Designing a minibinder for RNA 2',3'-cyclic phosphodiesterase

The target is RNA 2',3'-cyclic phosphodiesterase from Bacillaceae.

Target sequence: MLKPHYFFALSLPEETKRYLNGCVEPMRLEGSFKKWVHPEDYHLTLAFLGSADELVQVMDKVGRLTQPSFPLTLSGFGTFGKSDSPRILWMGVEPSDMLHRLRDLVFGACEEAGFQLDQRPFSPHITVGRKWNGETQFTQQWLNEFQPPERHTFTATEVVLYQTHPDRLPKYEAIHTIPLQAN

Starting binder: MDEEIQELLEEYLSLVYEYGFGELYAEDDEGATTPAARRRRAAARRVARNLRTPAGRIISIILKLRAVLDNPNASDEEKRQVIQEARNLF

This is the structural model for those sequences.
Amino acid sequence: MLKPHYFFALSLPEETKRYLNGCVEPMRLEGSFKKWVHPEDYHLTLAFLGSADELVQVMDKVGRLTQPSFPLTLSGFGTFGKSDSPRILWMGVEPSDMLHRLRDLVFGACEEAGFQLDQRPFSPHITVGRKWNGETQFTQQWLNEFQPPERHTFTATEVVLYQTHPDRLPKYEAIHTIPLQAN
Amino acid sequence: MDEEIQELLEEYLSLVYEYGFGELYAEDDEGATTPAARRRRAAARRVARNLRTPAGRIISIILKLRAVLDNPNASDEEKRQVIQEARNLF
Repeated sequence: MLKPHYFFALSLPEETKRYLNGCVEPMRLEGSFKKWVHPEDYHLTLAFLGSADELVQVMDKVGRLTQPSFPLTLSGFGTFGKSDSPRILWMGVEPSDMLHRLRDLVFGACEEAGFQLDQRPFSPHITVGRKWNGETQFTQQWLNEFQPPERHTFTATEVVLYQTHPDRLPKYEAIHTIPLQAN
Repeated sequence: MDEEIQELLEEYLSLVYEYGFGELYAEDDEGATTPAARRRRAAARRVARNLRTPAGRIISIILKLRAVLDNPNASDEEKRQVIQEARNLF
């Protein structure tokens, strides 16, 4: 079993988790991916920290950030991993300058607290499933059959520091919550 | 022990993609013989040398797990060592 990890993420409102779970359900009923994220665990990662000896400084620095709440709209399913057998099924979000600004502030605060983070472009996504399990190879055409017809918009209202618990379901524990400013 | 090593490898492979590090390590390059695939594998090894970053730590253990699984002469002690390292990395 892996040791616990820590990451900062946007939490999702309960209504959005229910909506997303409903969008995922047809694929889950087919067993198209081997493992499915529990709906209570849906989140949008802002900064992955890995293991940590001390979290007090980073929680303080992130806690001092101020940014208003802002809307996000779910955009559609996509995948990461092998082209014919992906490892991750995710839901995306429509482009948002406010989301990128928030991520930059959180990422910078983590670096100021002494974390050496990976310098990769931010690719916002909400993981919903792991490891392709279909009887035939994955195709984009197959995935397009499951794209939601509706737009779903929610308000991002808080940044959460999560601890992973590999032996638990749901896996993630909110250990610190930082509200965004009310508009 | 090979079964446990394979299970750990599967967990780390999912982790590398879940946290957005797939550009640093692509499974499509495993076993491929093209010059581009060889260059990307070499780049992954360079990333793996930086154990101060999460991607470096994760990719480093993926490479070690793979090396042991691919070595028919790996000893039981080598296998125990990589299992312990994978379980204790984070």

Every structure here is predicted, and every binding outcome is inferred from those models rather than measured.

What does R52->N do to a binder loop residue that hydrogen-bonds to the target's Q116? The mutant is expected to bind about as well as the starting design, which remains the parent, the best design so far. N52 still touches Q116 without the hydrogen bond, so that bond seems dispensable.

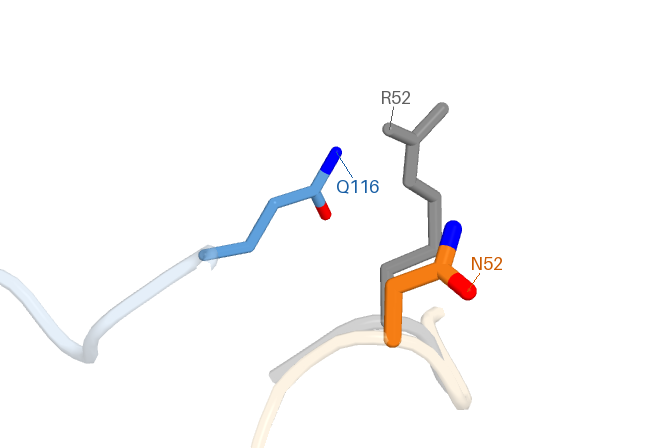
R52->N beside Q116, with the old side chain gray, the new one orange and the target residue blue. Here and below, any dashes link polar atoms that lie close in one sampled model; only those that persist from model to model count as bonds in the text.

How about Y12->F in helix 1, where tyrosine rests against the target's L2? Predicted binding hardly moves, and the parent stays. F12 has no consistent partner, suggesting that this contact contributes little.

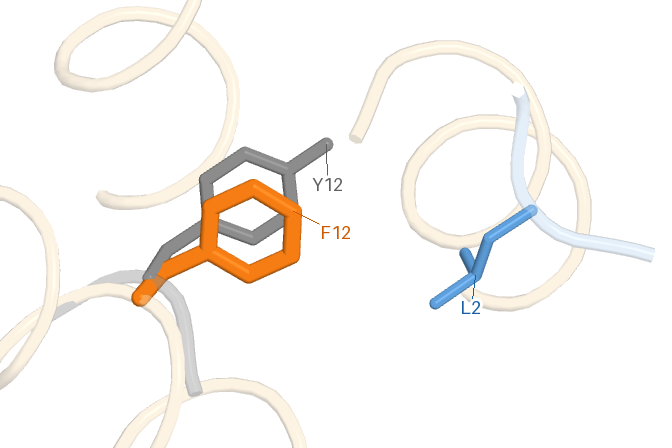
Y12->F near the target's L2.

What happens with F21->N, which replaces a loop ring lying against the target's F48 and D118? A weaker binder is expected. The mutant cannot be placed reliably on the target, perhaps because a small amide cannot supply the ring's nonpolar surface.

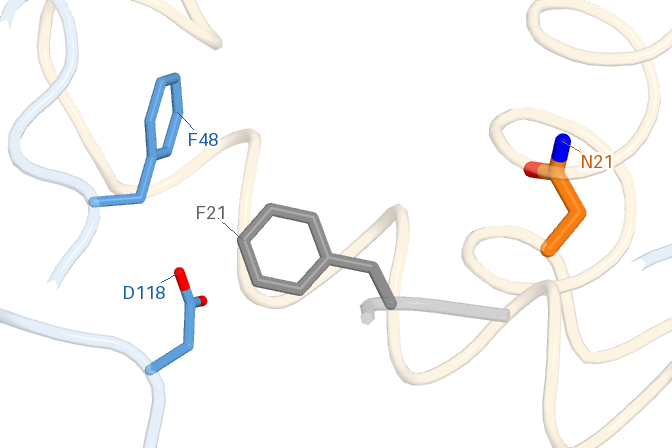
F21->N overlaid on the parent's pose, with the target's F48 and D118.

And F21->S, which puts serine at that same contact? This is expected to be a much weaker binder. Again no clear binding mode emerges, and both polar replacements point to a need for hydrophobic bulk here.

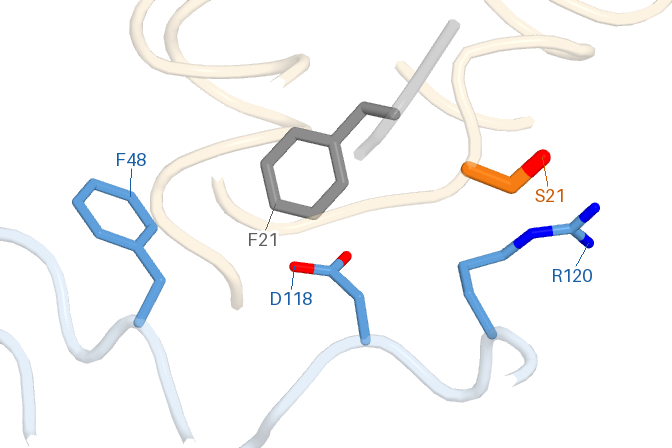
F21->S overlaid on the parent's pose, with the target's F48, D118 and R120.

What comes of E27->R, reversing a loop charge that touches the target's K82 and pairs with its R87? The mutant is expected to be neither stronger nor weaker, and is not kept. R27 makes no lasting contact, so the salt bridge appears optional.

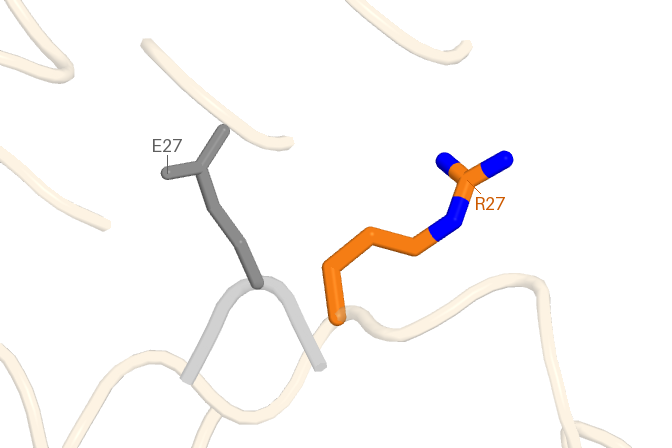
E27->R, with the parent overlaid on the mutant's pose.

How does E11->Y fare in helix 1, where glutamate only grazes the target's L2? It is expected to be a stronger binder and becomes the parent. Y11 and the binder's L8 now lie against L2, while its E10 leans on the target's K131 and its E18 hydrogen-bonds to T127. A ring probably suits the neighboring leucine better than a charge does.

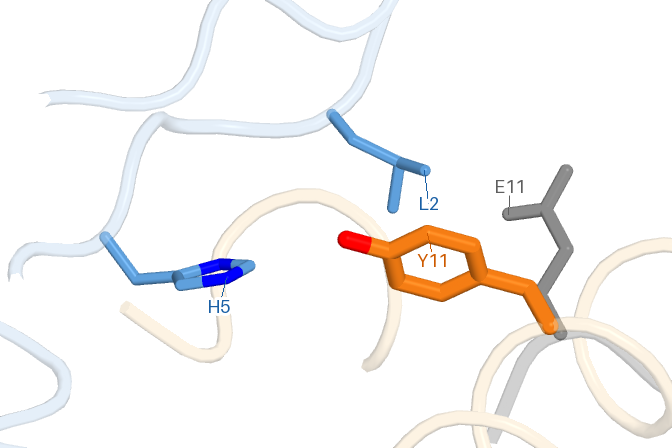
E11->Y beside the target's L2 and H5.

What about Y19->A, trimming a helix 1 ring that contacts the target's T45 and F48? The prediction is a stronger binder, so this change is carried forward. A19 still touches F48, now joined by the binder's L15, and its E18 settles against the target's R130 while losing the T127 hydrogen bond. The smaller residue may let the helix sit more snugly.

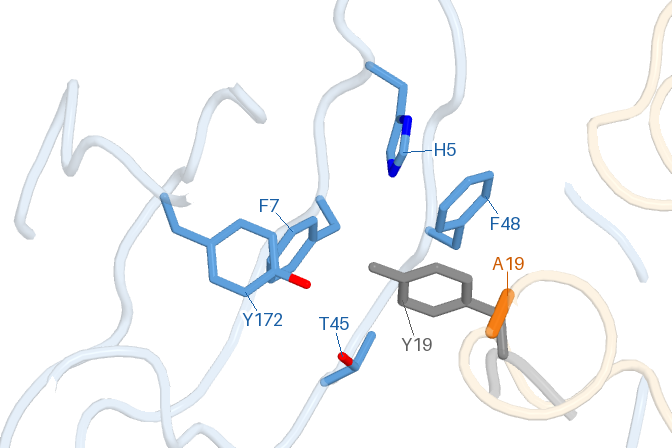
Y19->A among the target's H5, F7, T45, F48 and Y172.

What follows from E18->Q? This helix 1 glutamate touches the target's I88 and T127, forms a salt bridge with R130 and has a backbone hydrogen bond with H125. The mutant is expected to be a weaker binder. Q18 keeps the H125 and T127 contacts and hydrogen-bonds to the target's R130 and Y172, but neutral bonds apparently cannot replace the charge pair.

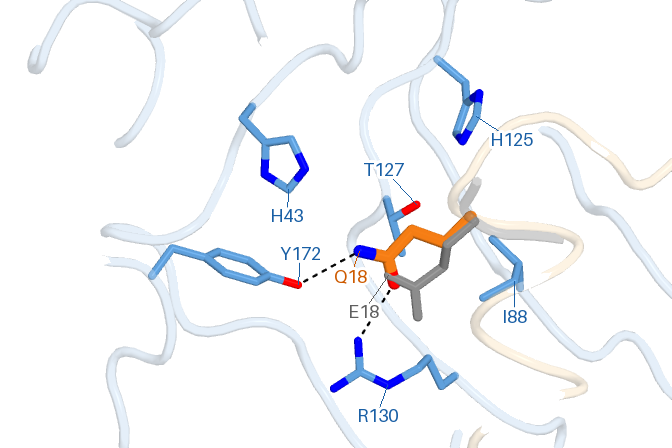
E18->Q among the target's H43, I88, H125, T127, R130 and Y172.

How does D28->F/N88->F play out, replacing a loop contact with the target's K82 and a helix 4 contact with its K3? A much weaker binder is expected. Neither ring finds a stable partner, and the binder shifts: its E18 pairs with the target's K171, but its E10 loses K131 and its Y12 loses L2. Either change could be responsible.

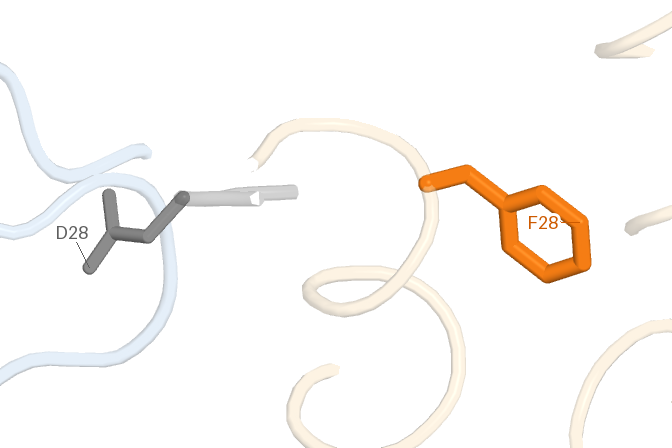
D28->F, with the parent overlaid on the mutant's pose.

What does R87->P do to the binder's own R87, whose helix 4 backbone hydrogen-bonds to that of the target's K3? This mutant is expected to be a weaker binder. P87 only brushes the target's M1 and K3, and the binder's R57 loses its hydrogen bond to the target's S51. Proline lacks a backbone NH and may distort the helix end.

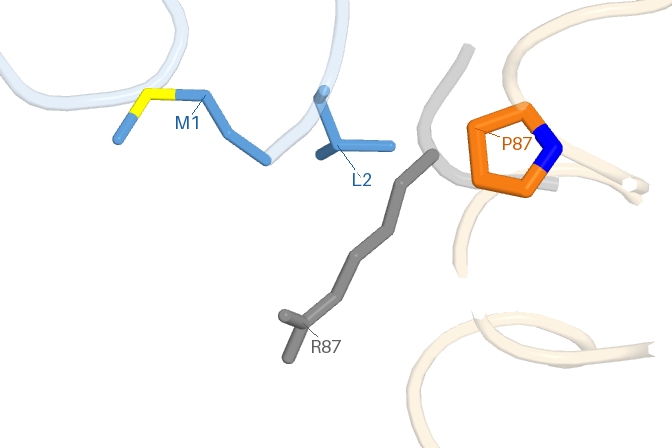
The binder's R87->P near the target's M1 and L2.

What if two acids swap lengths in E10->D/D28->E? In helix 1, E10 forms salt bridges with the target's R87 and K131, while the loop's D28 touches its K82. The result is expected to be a stronger binder and is the new parent. Both residues keep the same partners, so the contacts do not explain the gain, and neither change can be credited alone.

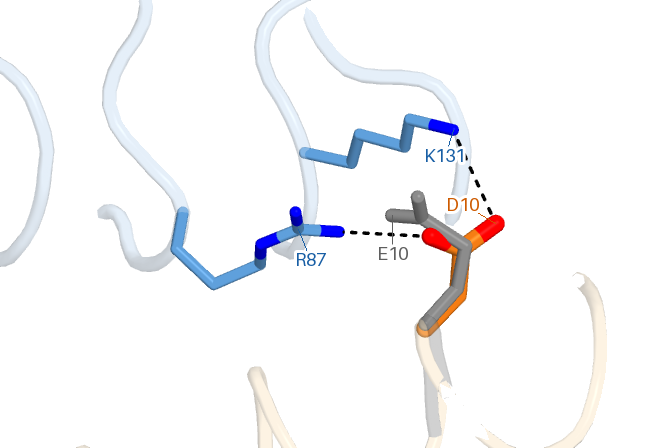
E10->D beside the target's R87 and K131.

How does D10->Y fare, putting a ring in place of those two salt bridges? It is expected to be a much weaker binder. The binder adopts a different pose in which Y10 has no regular partner. Bulk, lost charge or both could be the cause.

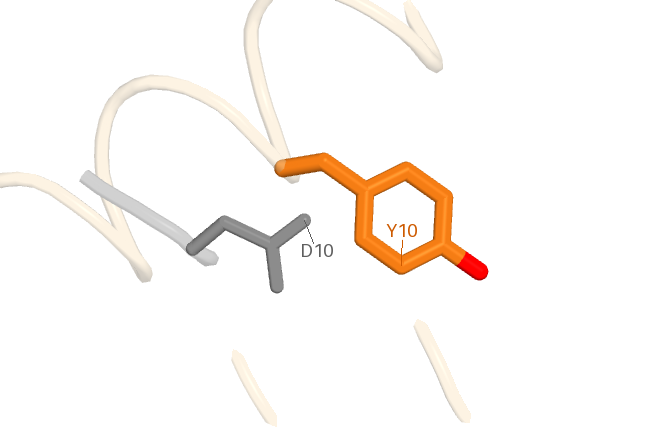
D10->Y, with the parent overlaid on the mutant's pose.

What about L15->A, shortening a helix 1 leucine that sits against the target's H5 and F48? The models anticipate a much weaker binder. A15 no longer holds either contact, and the binder's Y12, S14 and E18 each lose some packing. Leucine likely fills a space that helps seat the whole helix.

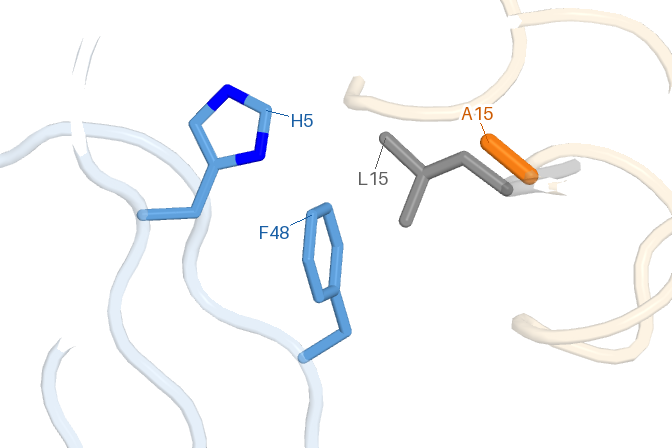
L15->A beside the target's H5 and F48.

What does E18->D do, shortening the acid that meets the target's I88, H125, T127 and R130? A weaker binder is expected. D18 keeps the salt bridge and the H125 bond and adds a hydrogen bond to T127, but no longer nestles against I88 or R130. Glutamate's reach seems to matter along with its charge.

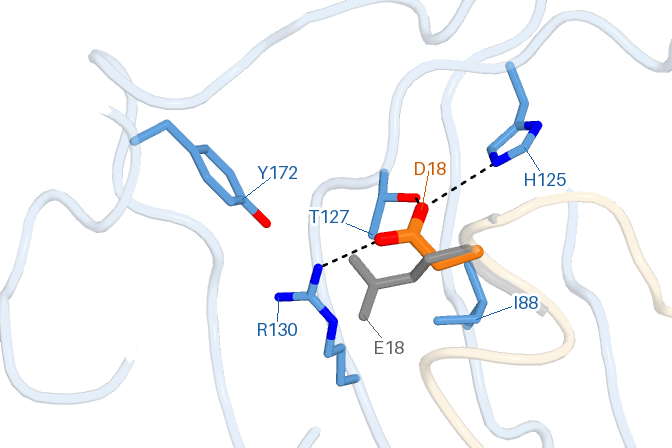
E18->D among the target's I88, H125, T127, R130 and Y172.

And D10->S, which removes the charge paired with the target's R87 and K131? Expected binding is about the same, and the parent is retained. S10 hydrogen-bonds to the target's R87, suggesting that a small polar residue suffices and that tyrosine's problem is mainly size.

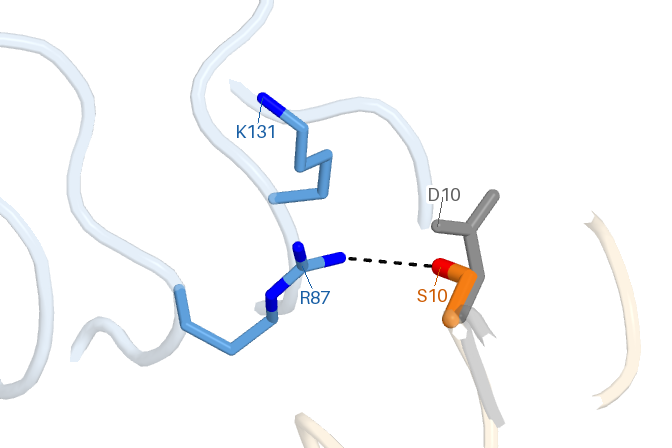
D10->S beside the target's R87 and K131.

What happens with E27->S/R87->V? The binder's E27 meets the target's K82 and R87, while its own R87 shares a backbone bond with the target's K3. This is expected to be a much weaker binder. S27 makes no dependable contact, V87 just skims the target's L2, and the pose shifts, costing the binder's D10 both salt bridges. The earlier single changes make position 87 the likelier cause, though valine is not tested alone.

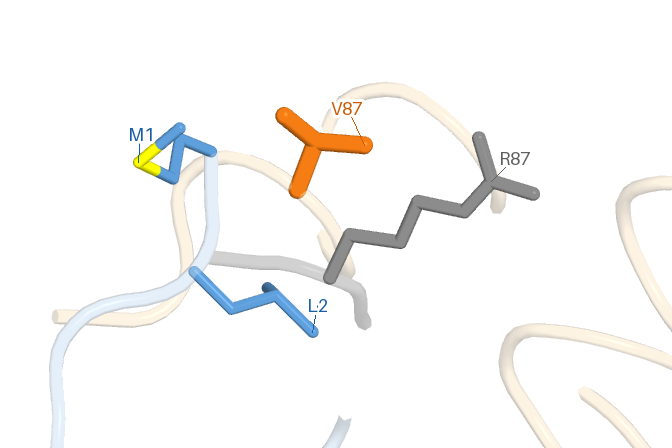
The binder's R87->V near the target's M1 and L2.

How about E18->F/N88->K, replacing the acid paired with the target's R130 and the asparagine against its K3? A much weaker binder is predicted, with no trustworthy placement on the target. Losing E18 is a plausible reason, given the other mutants there, but K88 may contribute.

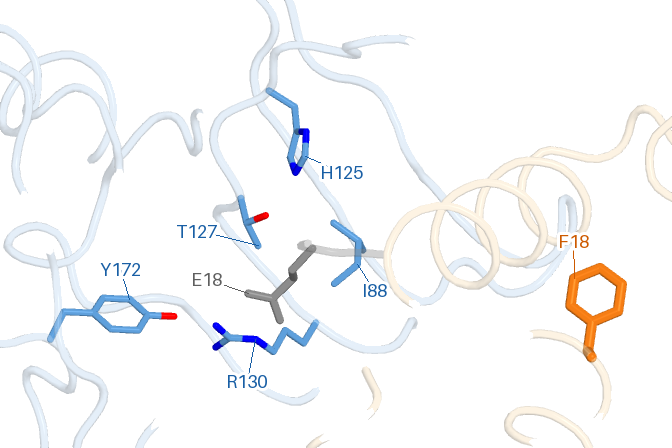
E18->F overlaid on the parent's pose, with the target's I88, H125, T127, R130 and Y172.

What does S14->I do in helix 1, where serine lies against the target's R87 and R130? The mutant is expected to be a weaker binder. I14 touches the same arginines and the binder's E28 gains a hydrogen bond to the target's S83, but its Y12, R57 and R87 lose contacts with the target's L2, S51 and K3. The branched side chain may nudge the binder out of position.

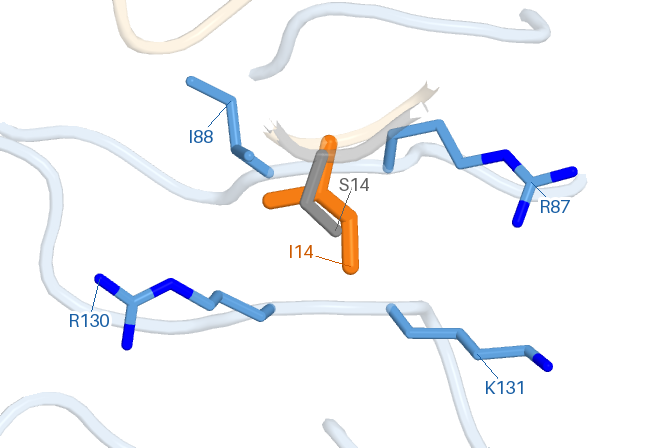
S14->I among the target's R87, I88, R130 and K131.

The best design overall carries E10->D/E11->Y/Y19->A/D28->E and is expected to be a much stronger binder than the start, with a confidently predicted interface.

Final binder: MDEEIQELLDYYLSLVYEAGFGELYAEEDEGATTPAARRRRAAARRVARNLRTPAGRIISIILKLRAVLDNPNASDEEKRQVIQEARNLF

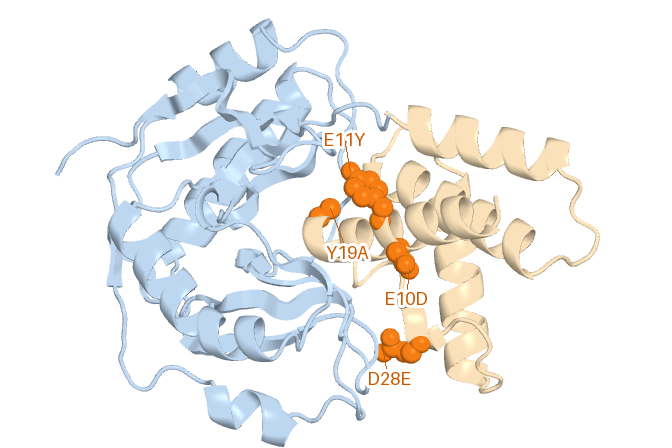
The final complex, with the target pale blue, the binder pale orange and the side chains that differ from the start as orange spheres.

For this target, the predictions favor an interface carried by binder helix 1 and the following loop. Hydrophobic L15 and F21 cover the target's F48, with a small alanine at 19 beside them, and a tyrosine at 11 rests on the target's L2. Facing the target's basic R87, R130 and K131, the models prefer a short polar or acidic residue at 10, serine over isoleucine at 14, and glutamate at 18 for both its charge and its length. Binder positions 12, 27 and 52 tolerate the single changes tried.

The predictions argue against shrinking L15, making F21 small and polar, replacing E18, or adding bulk at 10 or 14. They also disfavor paired phenylalanines at 28 and 88, and changes that disturb the backbone bond between binder position 87 and the target's K3.